The target is a bacterial putative zinc ribbon domain-containing protein.

Target sequence: MEKQFCQSCGMPMDTPELFGTNADGSKNEDYCTYCFKDGKFTQDVTMDEMIDVCLEHLDEFNKDSEKKVTADEAKTMMKEYFPTLKRWKK

Starting minibinder sequence: NEKMKRKIHIVMVMLHTQLEELLKKMEDEKIKKEMEERGLAISAEIDKLMFEGKDLKKVLKKYRKKMSKLLEELSKLVKEEQKRNGKPPQ

Folding the sequences together gives this model.
Amino acid sequence: MEKQFCQSCGMPMDTPELFGTNADGSKNEDYCTYCFKDGKFTQDVTMDEMIDVCLEHLDEFNKDSEKKVTADEAKTMMKEYFPTLKRWKK
Amino acid sequence: NEKMKRKIHIVMVMLHTQLEELLKKMEDEKIKKEMEERGLAISAEIDKLMFEGKDLKKVLKKYRKKMSKLLEELSKLVKEEQKRNGKPPQ
């Protein structure tokens, strides 16, 4: 099966259950079910706002990690990765 | 329960972003493929557990643990490759 990645969050969509839904109930092959439901994004945010939301959970992300990622490192990674995704492209 | 699902999604996004950024730095195509496959397998297992209605806090803890281990291993392999090729560590 061809590998598909959510064009909003970058997560793989390995099974049809992970595909988002269009307004007519059909599967959306660009966005996952966590990002896209009923023809709409579940969160109406800009790329920078989504990055800020992720950074608010940095402590949860670093929990149980031997090597912790700093806020600057996480921000840099997301600013480099997210623009490759369809939702955030110009 | 929607707040917890949102937290899980955010952590998954951040961990996957880290994985993709490290994979870009790895030049050895065999290692890149192996690490990609391991990351996809972890994601598929976690998605299955979420669809089965497992305890969301336990699912998140399991995902963080498995992904952090993979990321740590890949980070070491990237640094070793850069040393062999005469590149400075990052």

All structures and binding effects described here were computed, not measured.

## Design 1: H16F

H16, on the binder's first helix, lay against target F5, G10, M11, P12 and Y81, with hydrogen bonds to Y81 and the G10 backbone. With H16F, predicted binding stayed put.

The phenylalanine kept contact with target F5, M11 and P12 but made neither hydrogen bond. Its nonpolar ring may have suited that patch well enough to offset the loss. The starting design remained the current lead.

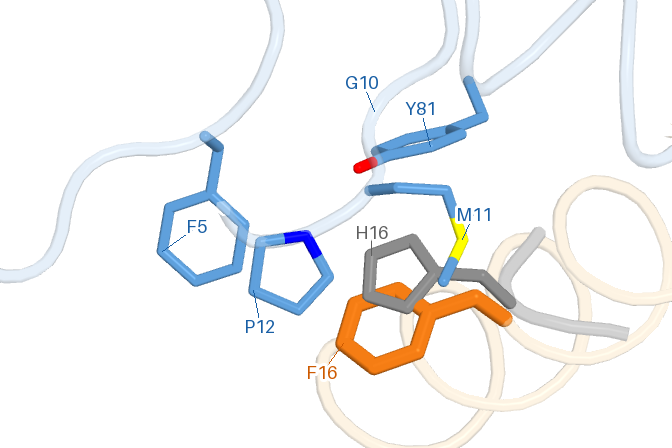
H16F beside target F5, G10, M11, P12 and Y81, with the old side chain gray, the new one orange and target residues blue. Only one of the repeated predictions is pictured each time, with dashes for its possible hydrogen bonds; the text goes by what most predictions agree on, which may be fewer bonds.

## Design 2: H9V

Binder H9, also on helix 1, rested against target C9 and Y34. Once H9V was introduced, the design became a far weaker binder in the prediction.

The variant could not be placed reliably on the target, so there were no new contacts to interpret. One possibility is that a short, branched valine could not cover the surface that the flat histidine ring had reached. H9 was kept.

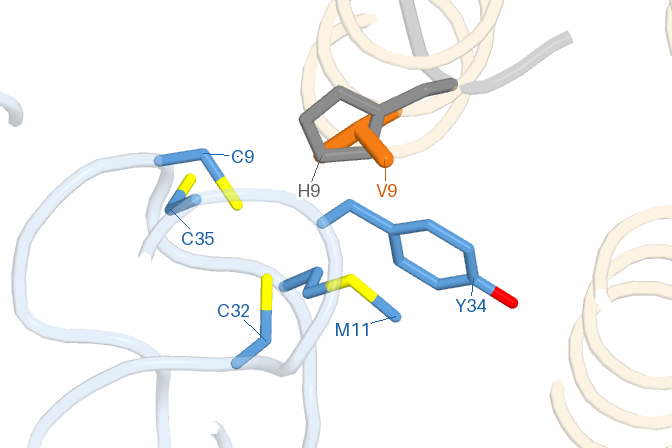
H9V with target C9, M11, C32, Y34 and C35.

## Design 3: E72V

E72V was examined on helix 3, where the binder's glutamate sat near the similarly charged target E66. Computed binding was essentially unaffected by it.

The valine only grazed E66. Elsewhere, binder R6 lost its hydrogen bond to target Q43, and binder H16 lost its packing against target G10 and M11. Either the repulsion was mild to begin with, or these losses cancelled the relief. The mutation was not carried forward.

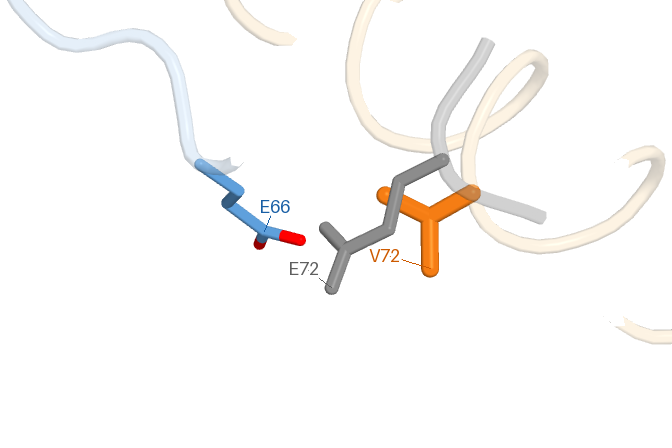
E72V next to target E66.

## Design 4: F51L

F51L changed a helix 2 residue whose ring leaned on target E17. Relative to the current lead, it did essentially nothing to modelled binding.

Leucine made the same contact, suggesting that an aromatic ring was not required there. Binder V11 came away from target F61, and binder R64 lost its hydrogen bond to the backbone of target K63, with no evident net cost. F51 stayed.

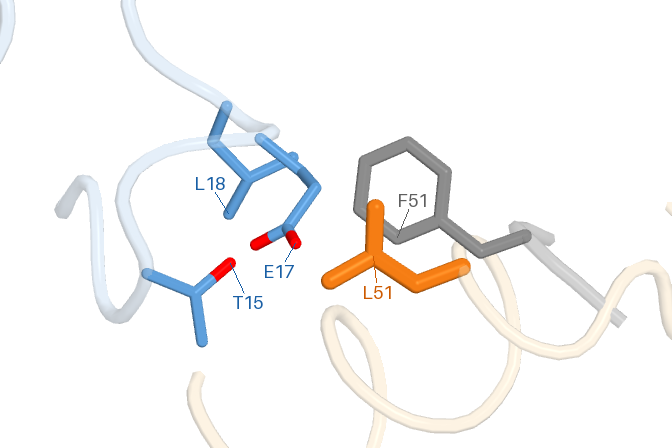
F51L with target T15, E17 and L18.

## Design 5: E21M

Binder E21, on helix 1, touched target M77 and held its negative charge close to target E80. The binder bearing E21M was predicted to outperform the current lead.

Methionine spread across target M77, E80 and Y81. The likely benefit was that a flexible, uncharged side chain removed the repulsion while covering more of this target helix. The gain came even though binder H16 lost both its packing and its hydrogen bond with Y81. This design became the current lead.

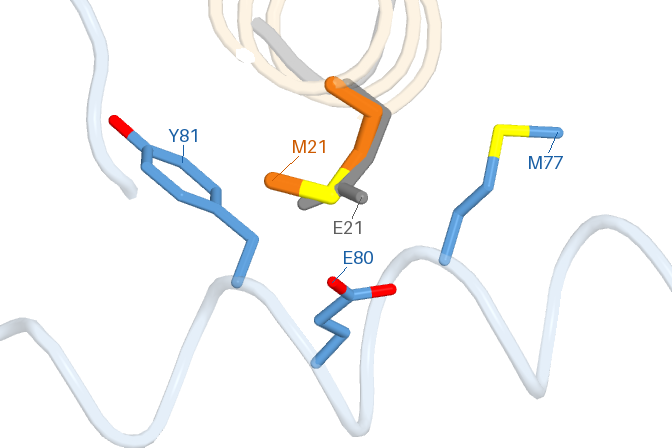
E21M with target M77, E80 and Y81.

## Design 6: R6D

R6D reversed a charge early in helix 1, where the current lead's arginine only brushed target Q43 and V53. The computed verdict was neutral for binding.

Aspartate found no lasting partner. Binder K7 gained a salt bridge to target D64, binder H9 reached target M11, and binder H16 regained its hydrogen bond to target Y81. Meanwhile, binder V11, V13 and M14 each lost some packing. Position 6 therefore appeared peripheral, with the surrounding shifts roughly balancing, and R6 was retained.

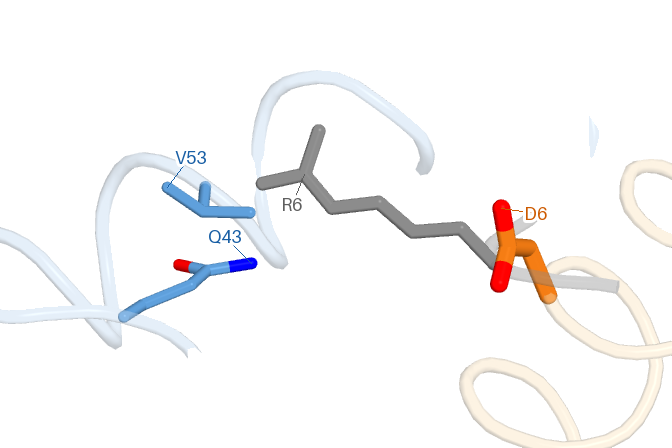
R6D near target Q43 and V53.

## Design 7: V13W

V13W put a much larger side chain on helix 1, where valine contacted target C9 and F82. Predicted binding held level.

Tryptophan kept those partners and added target S8, C35, M50 and W88, while binder H16 lost contact with target F5. The cost of fitting in such a large ring may have used up what the extra surface offered, a reminder that more contact need not mean a better design. The current lead was unchanged.

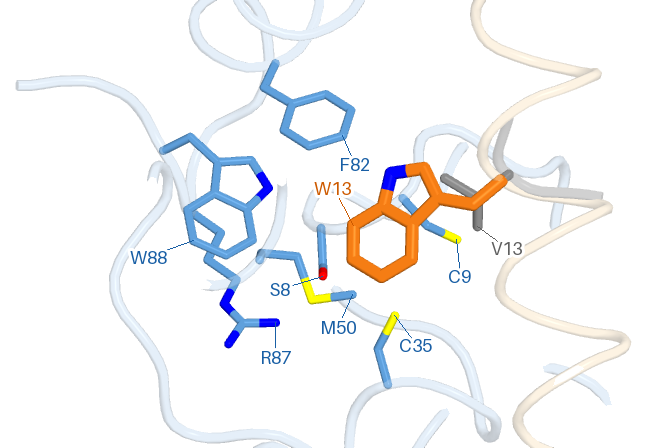
V13W among target S8, C9, C35, M50, F82, R87 and W88.

## Design 8: S68Y

Binder S68, on helix 3, made only glancing contact with target S65. With S68Y in place, the modelled binder was neither tighter nor weaker.

Tyrosine hydrogen-bonded to S65 and lay against target S65 and E66. Binder H16 regained packing with target Y81, and binder E72 and K79 no longer sat near the like charges of target E66 and K67. These favorable-looking contacts did not explain the flat result, and the mutation was left out.

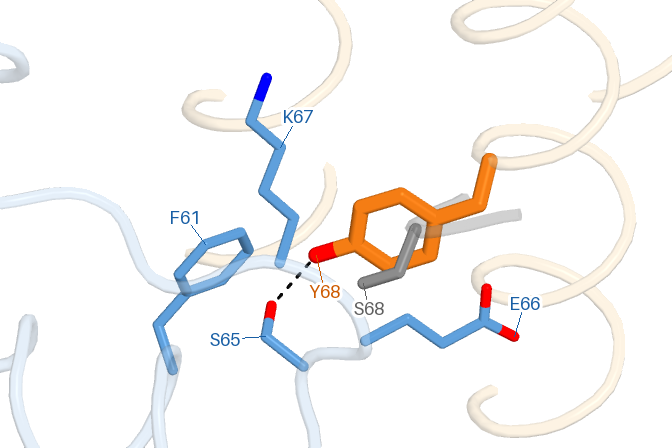
S68Y with target F61, S65, E66 and K67.

## Design 9: M21Y

M21Y replaced the binder methionine that lay across target M77, E80 and Y81. Expected binding to the target was about the same as before.

Tyrosine touched M77 and E80 but not Y81. Its similar showing fitted the idea that this position benefited from a sizeable uncharged residue near E80, without depending on methionine's exact shape. M21 remained in the current lead.

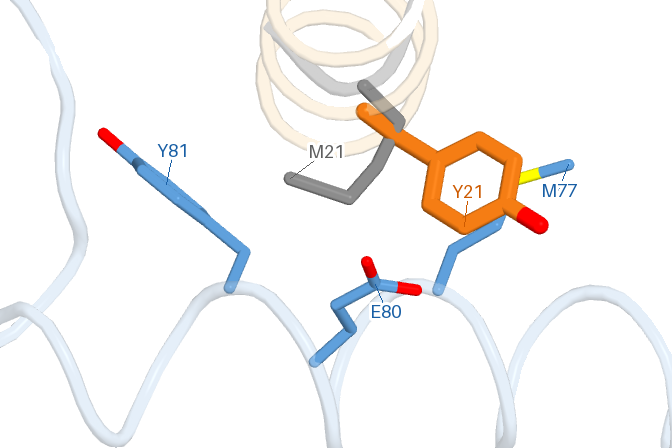
M21Y beside target M77, E80 and Y81.

## Design 10: M14R

Binder M14, in the middle of helix 1, nestled against target C54, L58 and F61. What M14R did to predicted binding, relative to the current lead, was reduce it.

Arginine still reached L58 and F61 but lost C54, and binder K7, V11 and L60 all lost contact with target E60. A charged group pays a price for giving up water, so placing one in this hydrophobic patch probably cost energy and disturbed the neighboring packing. M14 was kept.

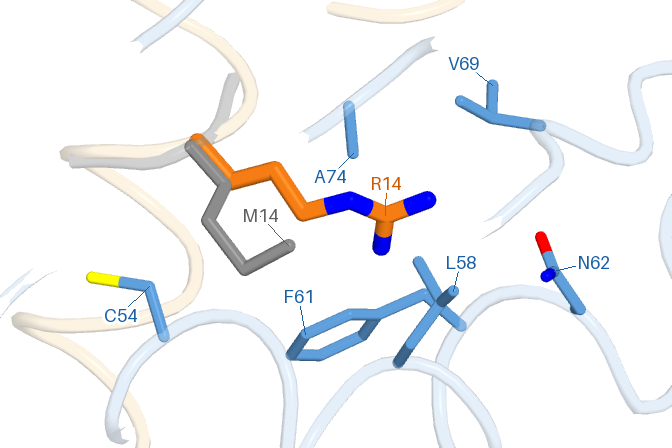
M14R with target C54, L58, F61, N62, V69 and A74.

## Design 11: H16I

In the current lead, binder H16 touched target F5, G10, M11 and P12 and hydrogen-bonded to the G10 backbone. The binder carrying H16I was predicted to perform like that lead.

Isoleucine contacted only G10 and M11. Binder M14 traded target L58 for H57, and binder R64 gained a hydrogen bond to the backbone of target E60. As with phenylalanine, the histidine's hydrogen bonding seemed dispensable, but the swap brought no advantage and was not kept.

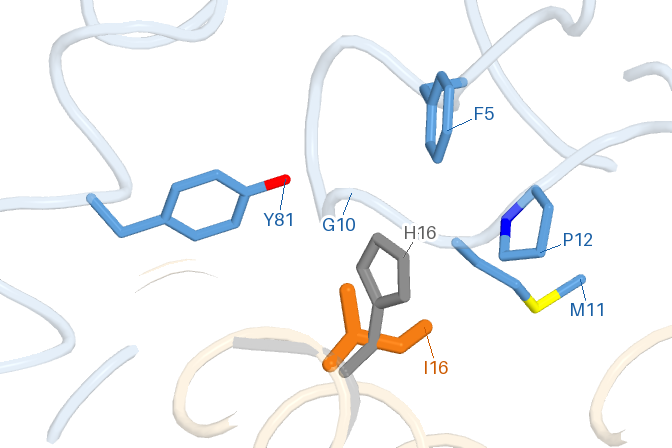
H16I with target F5, G10, M11, P12 and Y81.

## Design 12: R64A

R64A shortened a helix 3 arginine that formed salt bridges with target E60 and D64, lay against target K63 and hydrogen-bonded to its backbone. The prediction judged this mutation destabilizing for binding.

Alanine scarcely reached D64. Binder V11 also lost contact with target E60, while binder K79 was no longer close to the like charge of target K67. Losing the arginine's hold on this acidic stretch was the likeliest cause, although its charge and reach were removed together. R64 stayed.

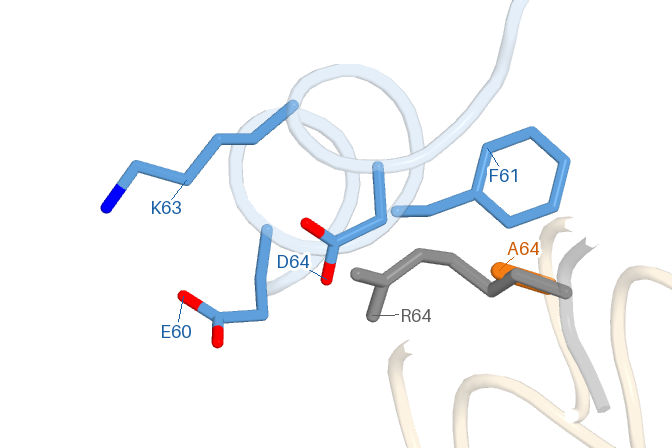
R64A with target E60, F61, K63 and D64.

## Design 13: S68N

S68N put a slightly longer polar residue in place of the binder serine that skimmed target S65. Predicted binding went up.

Asparagine also made only light contact with S65, while binder H16 gained packing with target Y81 and lost it with target P12. The contacts did not account for the improvement, particularly since S68Y had restored the same Y81 contact without benefit. The current lead now carried E21M+S68N.

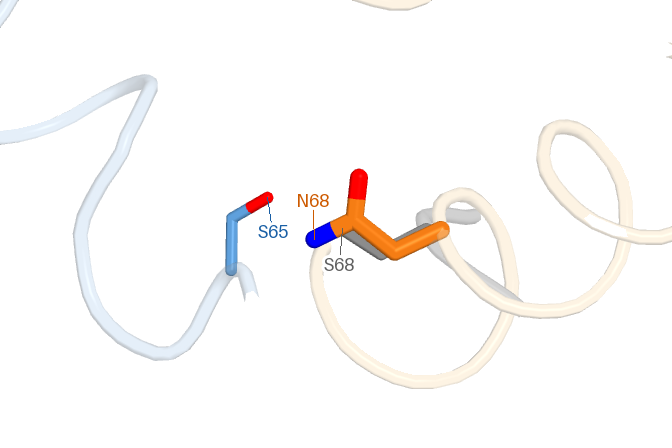
S68N next to target S65.

## Design 14: L15K

Binder L15, on helix 1, sat against target F61. Once L15K was introduced, the design became a tighter binder in the model.

Lysine preserved that packing and added a hydrogen bond to the F61 backbone. Binder N68 gained a hydrogen bond to target S65, while binder R64 lost its bond to the backbone of target K63. Lysine's hydrocarbon stem plausibly stood in for leucine while its amino tip reached a backbone carbonyl. The current lead became E21M+S68N+L15K.

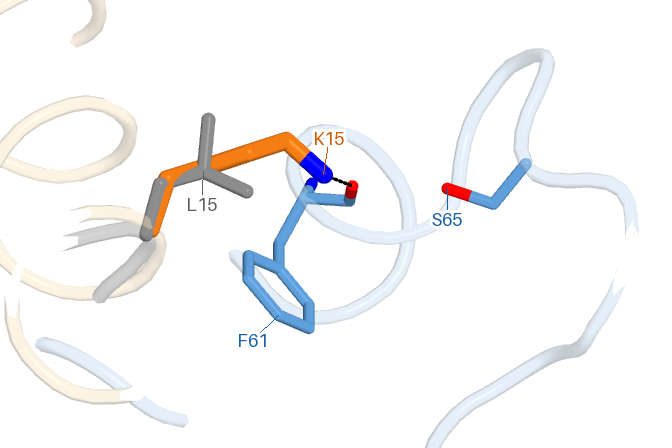
L15K with target F61 and S65.

## Design 15: H16Q

H16Q was examined with the binder histidine touching target F5, G10, M11 and Y81 and hydrogen-bonding to Y81 and the G10 backbone. Computed binding was effectively unchanged.

Glutamine contacted target M11 and P12 without those hydrogen bonds. Aromatic, branched and polar replacements had now all been tolerated, and all retained M11, so modest packing may have been enough at this position. H16 was retained.

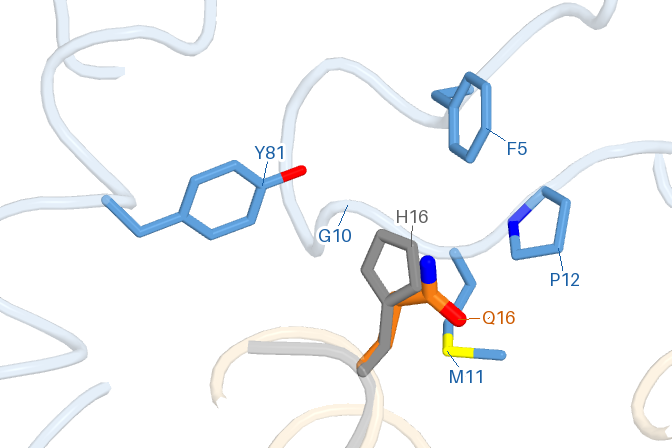
H16Q among target F5, G10, M11, P12 and Y81.

## Design 16: Q18E

Q18E added a negative charge on helix 1, where glutamine rested on target M77. Compared with the current lead, it made almost no difference to predicted binding.

Glutamate kept the M77 contact. The two side chains are nearly the same shape, so this contact probably depended little on the charge at the tip. The mutation was not adopted.

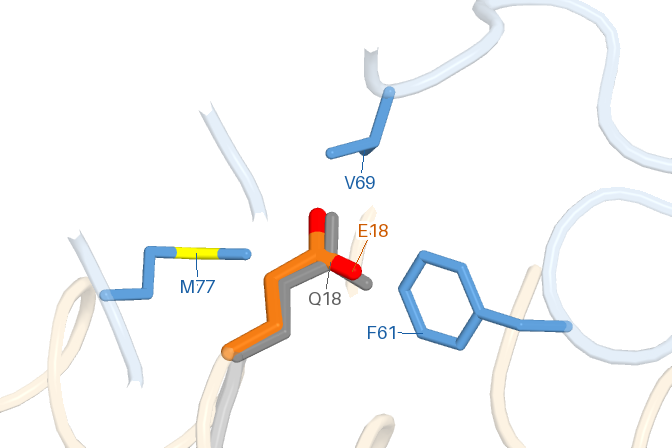
Q18E with target F61, V69 and M77.

## The resulting design and what the predictions favor

The best design overall carried L15K+E21M+S68N and was predicted to bind far better than the start, with a confidently modelled interface.

Final sequence: NEKMKRKIHIVMVMKHTQLEMLLKKMEDEKIKKEMEERGLAISAEIDKLMFEGKDLKKVLKKYRKKMNKLLEELSKLVKEEQKRNGKPPQ

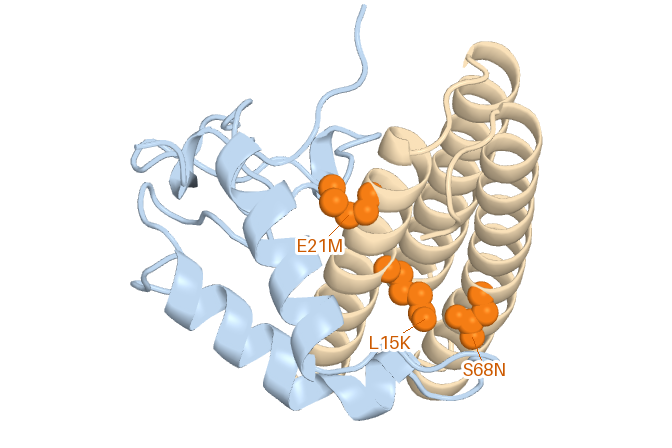
The whole final complex, with the target pale blue, the binder pale orange and the side chains of L15K+E21M+S68N as orange spheres.

The predictions favored an interface carried mainly by binder helix 1. They preferred histidine at position 9 against target C9 and Y34, and hydrophobic methionine at 14 against target C54, L58 and F61, though each was compared with only one alternative. Binder I10, V11, M12 and T17 added packing but were never varied. Position 21 did best with a sizeable uncharged residue, methionine or tyrosine, beside target M77 and E80. Position 15 did best with lysine, which could both lie against target F61 and bond to its backbone.

On binder helix 3, the predictions favored arginine at 64 facing target E60 and D64, and, for less clear reasons, asparagine at 68 beside target S65. Binder positions 6, 13, 16, 18, 51 and 72 tolerated the replacements tried without gaining from them. The predictions argued against a small branched residue at 9, a positive charge at 14, an acid at 21 and trimming away the arginine at 64.